# Redesigning a minibinder against a Bacteroidales deaminase-reductase domain protein

The target is the bacterial bifunctional deaminase-reductase C-terminal domain-containing protein from Bacteroidales.

Target sequence: MSKIKAHVAISLDGYIAHTDGETNWIPGELAKEISEIHQTSEILLAGFNTYEAIFEQCAGSWPYKNTYVISHHDFSALANKNLQFLFCDQFEQISTLKKEAAGDISVIGGGNLITFLLNNGLLDELNLYIVPVLLGDGIRFLGKTYDVNVKSSKTEEYKGTTKICYILN

Starting binder sequence: MSREERVLLALGELLIEKNFEMLQIEKMKDYFLVKVRNRDTGEEYVVAIWEDDKGKIRAIINRAEDVDVEFEEEQ

This is the structural model for those sequences.
């Protein structure tokens, strides 16, 4: 069964972006490396707001392959060979992806999707990159979660950040 | 003004702003799906436009060649 993995840059005070979605506080080299992880993943999961932001940023051309977007509306009309939309029964559909995928699944974001995956026991690995900055306000990493147990963790210094890899399932 | 009327008004503004000619429109359950052509370049796009739960108008503009959907032509 394939693993679902996330790579998340986070501020010291727990935000993933400014309130307007800006991420200029994330070191460029880290952002590039996280993007490269997504570029090489067999399957990607994305929340709709994340899809929207990337799609706009890339001038209407989706830069990844085999992406599944979690949405509250049936946007199947916007699908193509690299981009599908999961509208209903999202737990069942993501569980099926884990069973059928030949390789691991990466989560592009955002916080609501990661929260959903955590609360449903679907996220297997969380890589946090703690950037030494205080934002004061912004978009929270997670929404409402229950207590989540971590099986193991590994901490290392990584290019001016503290990286923590949590194994969850 | 209804949510539908607000979205259609915003569509009209988008068509003017982008210099789009509307070729077809379909009403989906929660959004309008619109085939358009840029009057300057002739390039065709598929637009999804709707009002979100916070009352904000949102739109996704895809190149028609990058979307598998086919509209029924009116004859």

All structures and effects on binding described here are computational predictions, with nothing measured experimentally.

## Round 1

Two replacements in the binder's fourth strand, Ile60 to Leu and Asn62 to Ile, are predicted to be strongly beneficial, and this design becomes the reference. Leu60 still lies against target Phe48, Tyr51 and Phe55 but gives up Glu52 and Leu78. Where Asn62 meets only target Phe55, Ile62 also reaches Leu78.

Covering these hydrophobic residues with a hydrocarbon in place of an amide plausibly outweighs the packing lost at binder Leu33 and Val67, though neither replacement is tested alone.

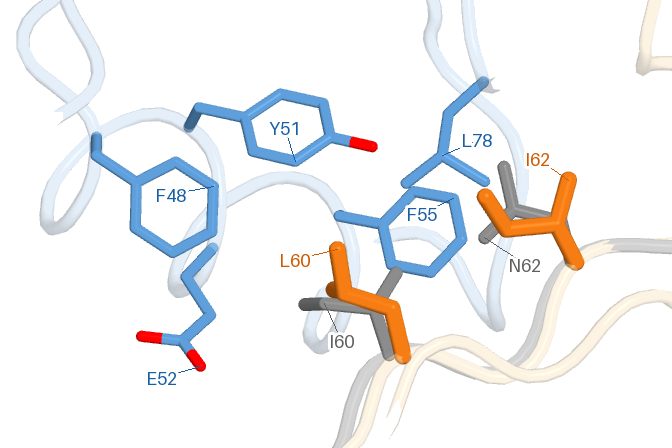
Ile60 to Leu and Asn62 to Ile, with old side chains gray, new ones orange, and target Phe48, Tyr51, Glu52, Phe55 and Leu78 blue. Only one of the repeated predictions is pictured each time, with dashes for its possible hydrogen bonds; the text follows the consensus of the predictions, so the two can differ.

## Round 2

Changing binder Ala48 to Gly in the third strand and Arg58 to Met in the fourth is predicted to be severely damaging. In the reference, Ala48 touches target Leu78, while Arg58 hydrogen-bonds to target Asn49 and forms a salt bridge with Glu52. The variant cannot be placed reliably on the target, so its contacts are unknown. Losing the methyl group, the charge or both could be responsible.

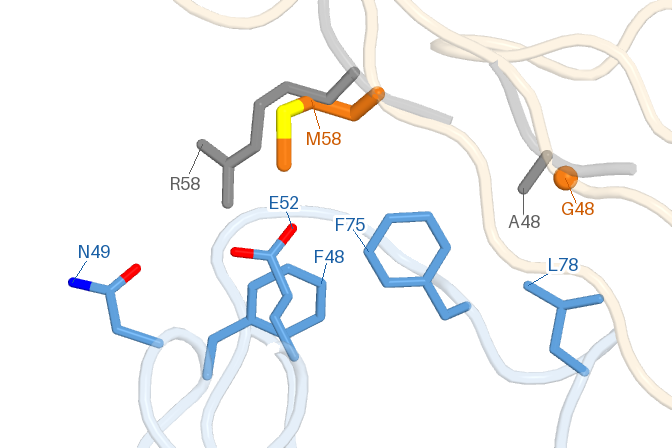
Arg58 to Met and Ala48 to Gly, with target Asn49, Glu52 and Leu78.

## Round 3

With Leu60 to Val and Arg63 to Gly, both in the fourth strand, the binder underperforms in silico. The shorter Val60 trades target Phe48 for Glu52 while keeping Tyr51 and Phe55. Arg63 only grazes target Ser61, whereas Gly63 makes a main-chain hydrogen bond with target Gly60. That bond apparently cannot offset the other changes, which include binder Tyr31 and Trp50 losing their packing against target Asp74 and His73, respectively.

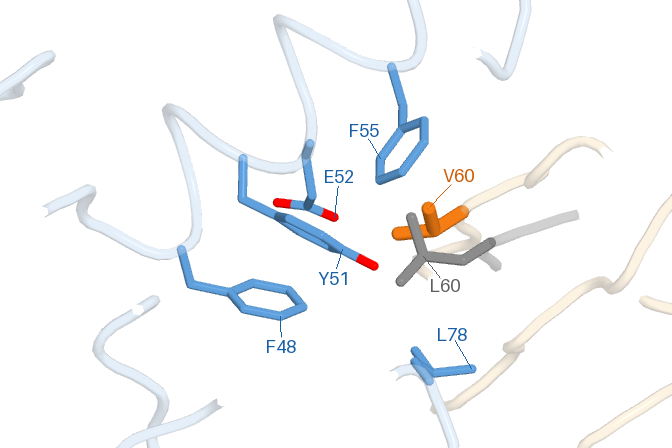
Leu60 to Val, with target Phe48, Tyr51, Glu52 and Phe55.

## Round 4

Binder Arg58 to Ile together with Leu60 to Trp is predicted to be highly deleterious. Trp60 spreads across target Phe48, Tyr51, Glu52, Phe55 and Leu78, a wider footprint than leucine's. Ile58, however, merely brushes target Glu52 and cannot make arginine's polar bonds. The extra packing may fail to repay that loss, or the indole may itself fit poorly.

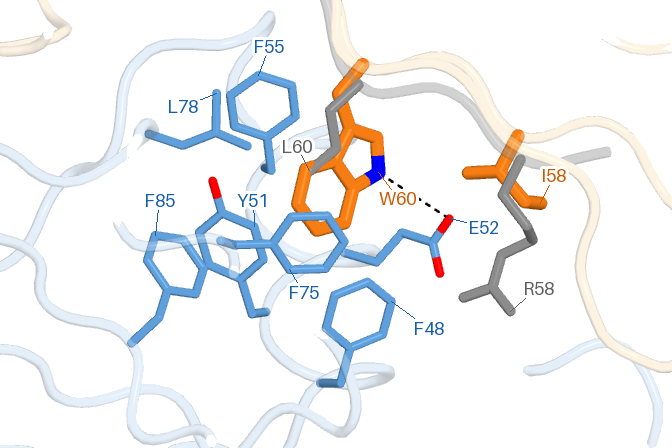
Leu60 to Trp and Arg58 to Ile, with target Phe48, Tyr51, Glu52, Phe55 and Leu78.

## Round 5

In the binder's loops, Tyr31 to Val and Asp68 to Glu are predicted to be very damaging. Tyr31 hydrogen-bonds to the backbone of target Asp74 and rests against Asp74 and Phe75; valine retains only Phe75. Glu68 stays beside target Asn80 but exchanges aspartate's main-chain bond with Ala79 for a hydrogen bond to the backbone of Lys81. Conserving the charge therefore does not guarantee the same loop pairing.

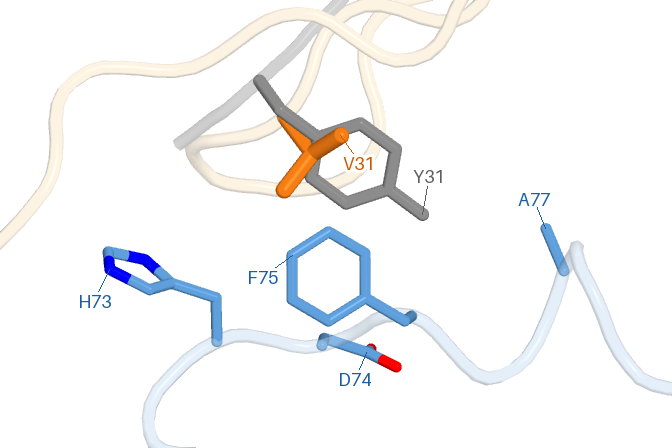
Tyr31 to Val, with target His73, Asp74, Phe75 and Ala77.

## Round 6

A binder carrying Leu9 to Lys in the first helix and Ala48 to Pro in the third strand outperforms the reference in silico and takes its place. Position 9 has no consistent target contact before or after, and Pro48 touches target Leu78 as alanine does. Binder Leu60 even loses target Phe48, so the contacts do not explain the gain.

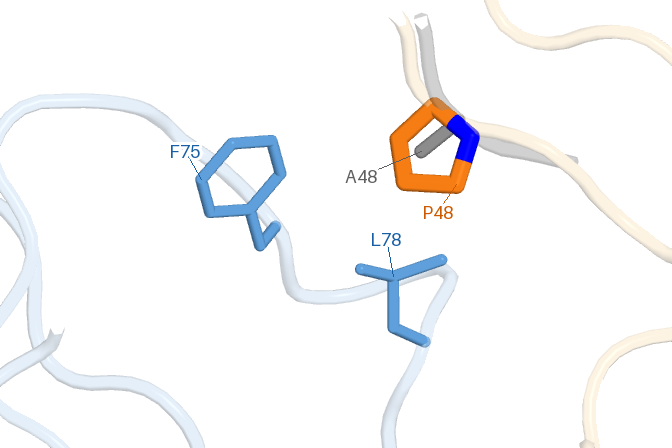
Ala48 to Pro, with target Phe75 and Leu78.

## Round 7

The binder loop replacements Tyr31 to Arg and Asp68 to Ser are predicted to be strongly deleterious. The reference uses Tyr31 against target Asp74 and Phe75, and Asp68 against target Ala79 and Asn80. No dependable bound arrangement emerges for the variant. One possible reading is that it disturbs the binder's hold at both ends of this target segment.

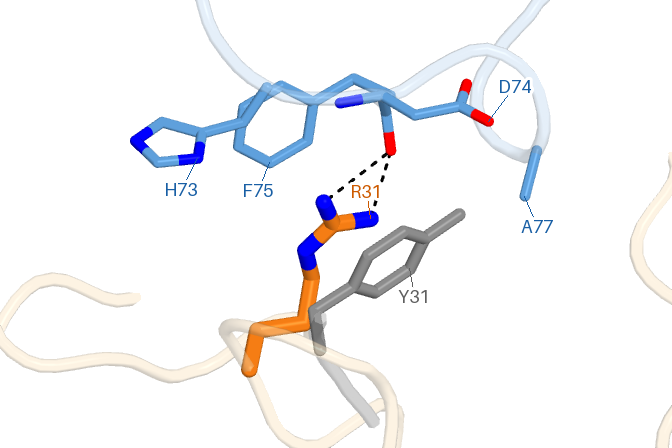
Tyr31 to Arg, with target His73, Asp74, Phe75 and Ala77.

## Round 8

Arg58 to Lys and Ile61 to Trp, in the binder's fourth strand, are predicted to be neutral, and the reference stands. Lysine preserves the salt bridge to target Glu52 without the hydrogen bond to Asn49, suggesting that charge is the more important feature. Trp61, like isoleucine, only skims target Phe55. Binder Pro48 picks up target Phe75 and Leu60 regains target Phe48, with no net advantage.

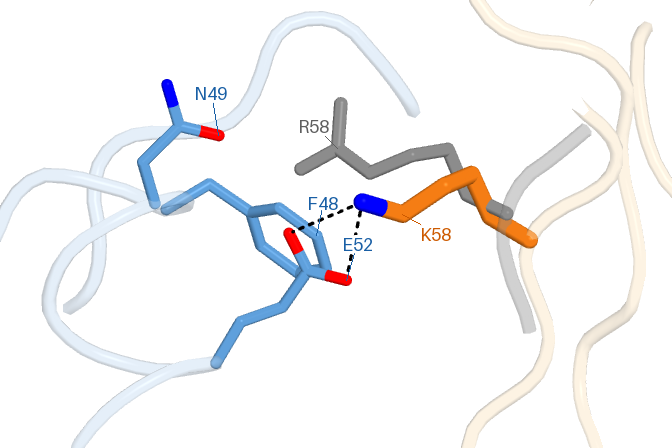
Arg58 to Lys, with target Phe48, Asn49 and Glu52.

## Round 9

With Asp66 to Pro and Val69 to Ile in the loop after the fourth strand, the binder underperforms by a wide margin in silico. Neither new residue keeps a steady contact, so the backbone hydrogen bond from Asp66 to target Asn80 disappears, along with Val69's packing against target Ala77. Binder Asp68 also loses its main-chain bond with target Ala79. Proline lacks an amide hydrogen and restricts the backbone, which could unseat this loop, although Ile69 may contribute.

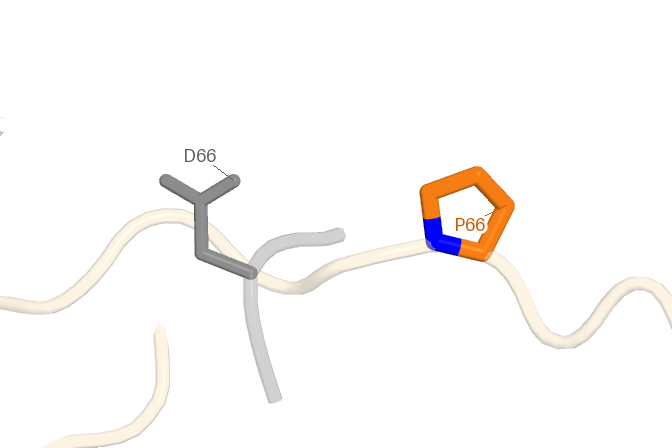
Asp66 to Pro, with the old binder superimposed on the new pose.

## Round 10

Pairing binder Ile62 to Ser with Asp68 to Gly is predicted to be severely damaging. The small, polar Ser62 scarcely reaches target Phe55 and Leu78, which isoleucine covers. Gly68 loses the main-chain bond to target Ala79 and the packing against Asn80, perhaps because glycine loosens the loop. Either loss could outweigh binder Leu60's renewed contact with target Phe48.

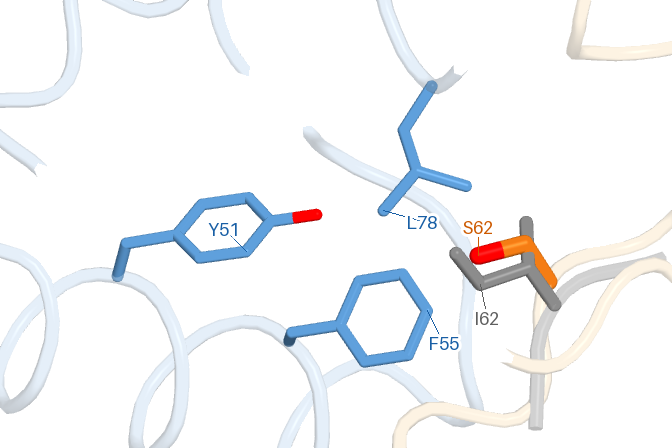
Ile62 to Ser, with target Tyr51, Phe55 and Leu78.

## Round 11

Ala59 to Leu and Ile61 to Leu in the binder's fourth strand are predicted to be tolerated, without a gain, and are not kept. Position 59 stays clear of the target, and position 61 remains at the fringe of target Phe55. Strand side chains alternate direction, so these probably point away from the binding face. Elsewhere, binder Trp50 gains target Glu52, while Arg58 loses its bond to target Asn49.

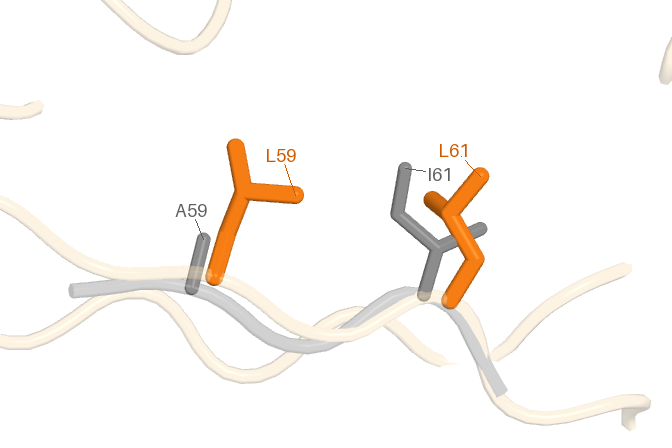
Ile61 to Leu and Ala59 to Leu in the binder.

## Round 12

Binder Tyr31 to Pro combined with Arg58 to Val is predicted to be deleterious. Pro31 keeps target Phe75 but loses the hydrogen bond to Asp74, and Val58 engages neither target Asn49 nor Glu52. Binder Leu60 also slips off target Tyr51. A new main-chain bond from binder Asp30 to target Asp74, and packing of Pro48 against target Phe75, seem insufficient compensation.

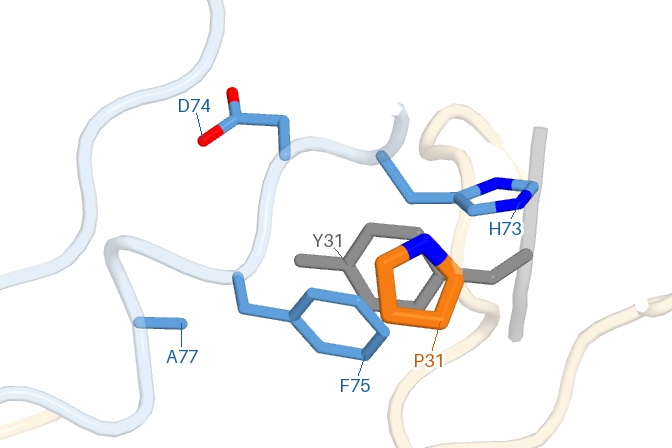
Tyr31 to Pro, with target His73, Asp74, Phe75 and Ala77.

## Round 13

Near the binder's C terminus, Val69 to His and Glu72 to Arg are predicted to be advantageous, and both enter the reference. His69 sits against target Ala77 just as valine does, and position 72 makes no lasting target contact in either form. The contacts leave this improvement unexplained, and it cannot be assigned to either replacement.

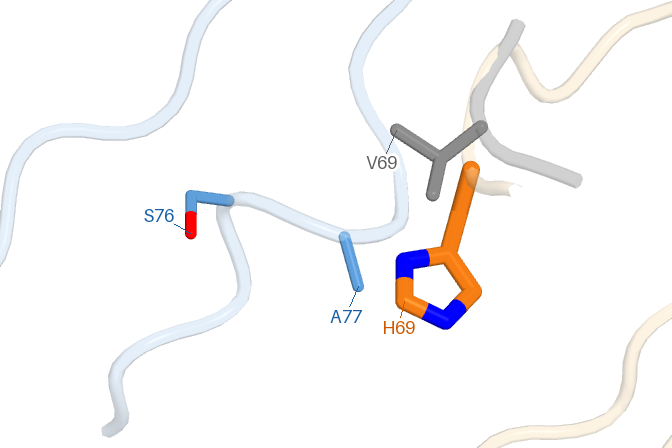
Val69 to His, with target Ser76 and Ala77.

## Round 14

The binder with loop replacements Tyr31 to Leu and Val67 to Asn underperforms in silico. Leu31 holds target Phe75 but releases Asp74, while Asn67 swaps valine's packing against target Leu78 for a hydrogen bond to the Ala77 backbone.

Other contacts shift too. Binder Asp30 moves its hydrogen bond from target His73 to the Asp74 backbone, and binder Asp53 bonds to His73 instead. Binder Trp50 and Arg58 lose target His73 and Asn49, respectively. The new polar bonds appear to be a poor exchange.

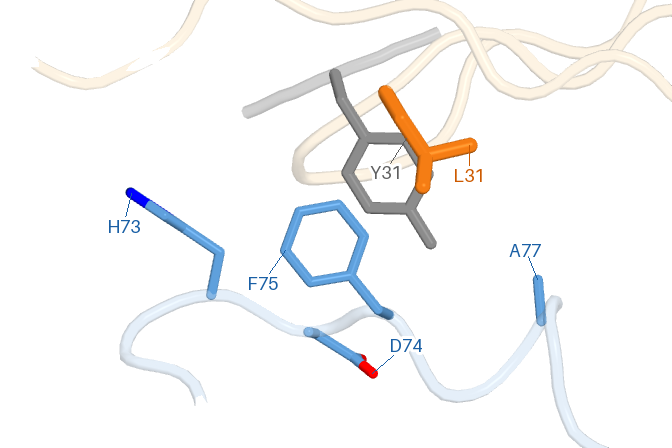
Tyr31 to Leu, with target His73, Asp74, Phe75 and Ala77.

## Round 15

Pro48 to Leu and Trp50 to Ile, in the binder's third strand, are predicted to be highly damaging. Leu48 adds target Phe75 to the existing Leu78 contact. Ile50 retains target His73 and Phe75 but no longer spans to Phe48 as the indole does, and binder Asp68 loses its main-chain bond with target Ala79. Reduced reach at position 50 or extra bulk at 48 could account for the result.

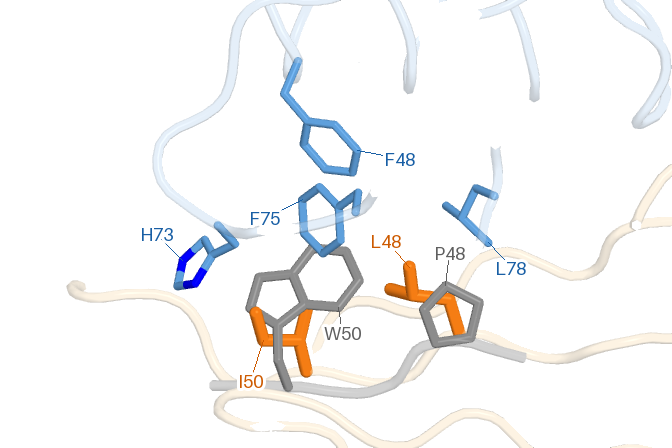
Trp50 to Ile and Pro48 to Leu, with target Phe48, His73, Phe75 and Leu78.

## The resulting design

The best design overall comes from round 13 and carries Leu9 to Lys, Ala48 to Pro, Ile60 to Leu, Asn62 to Ile, Val69 to His and Glu72 to Arg. It greatly outperforms the starting binder in silico, with a confidently modelled interface.

Final binder sequence: MSREERVLKALGELLIEKNFEMLQIEKMKDYFLVKVRNRDTGEEYVVPIWEDDKGKIRALIIRAEDVDHEFREEQ

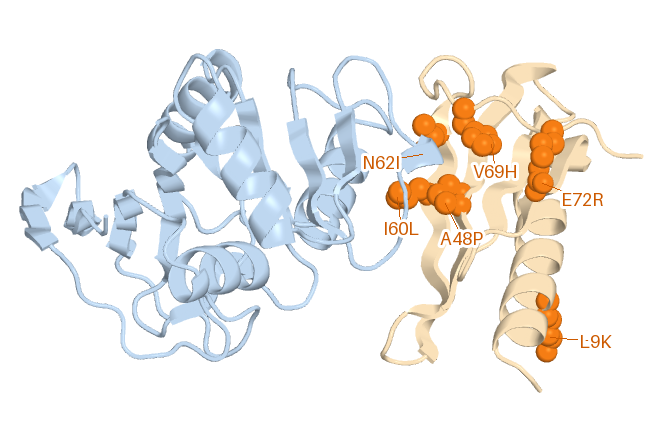
The final complex, with the target pale blue, the binder pale orange and side chains that differ from the start as orange spheres.

## What this target wants from a binder

Because the replacements come in pairs, preferences at single positions are inferences. The predictions favor medium-sized aliphatic side chains, binder Leu60 and Ile62, over the patch formed by target Tyr51, Phe55 and Leu78. Alongside them, they favor a compact Pro48 against target Leu78 and a broad aromatic Trp50 spanning target Phe48, His73 and Phe75.

Around this core, they favor a positive charge at binder position 58 facing target Glu52, and Tyr31 for both packing and hydrogen bonding at target Asp74 and Phe75. Neighbouring Asp30 bonds to target His73 but is never varied. The preferred binder loop offers the backbones of Asp66 and Asp68 to target Asn80 and Ala79, with Val67 and His69 resting on target Leu78 and Ala77.

Binder positions 59 and 61 appear permissive. The predictions argue against uncharged residues at 58, valine or tryptophan at 60, small polar residues at 62, glycine or leucine at 48, isoleucine at 50, replacing Tyr31, and changes that break the backbone pairing with target Ala79.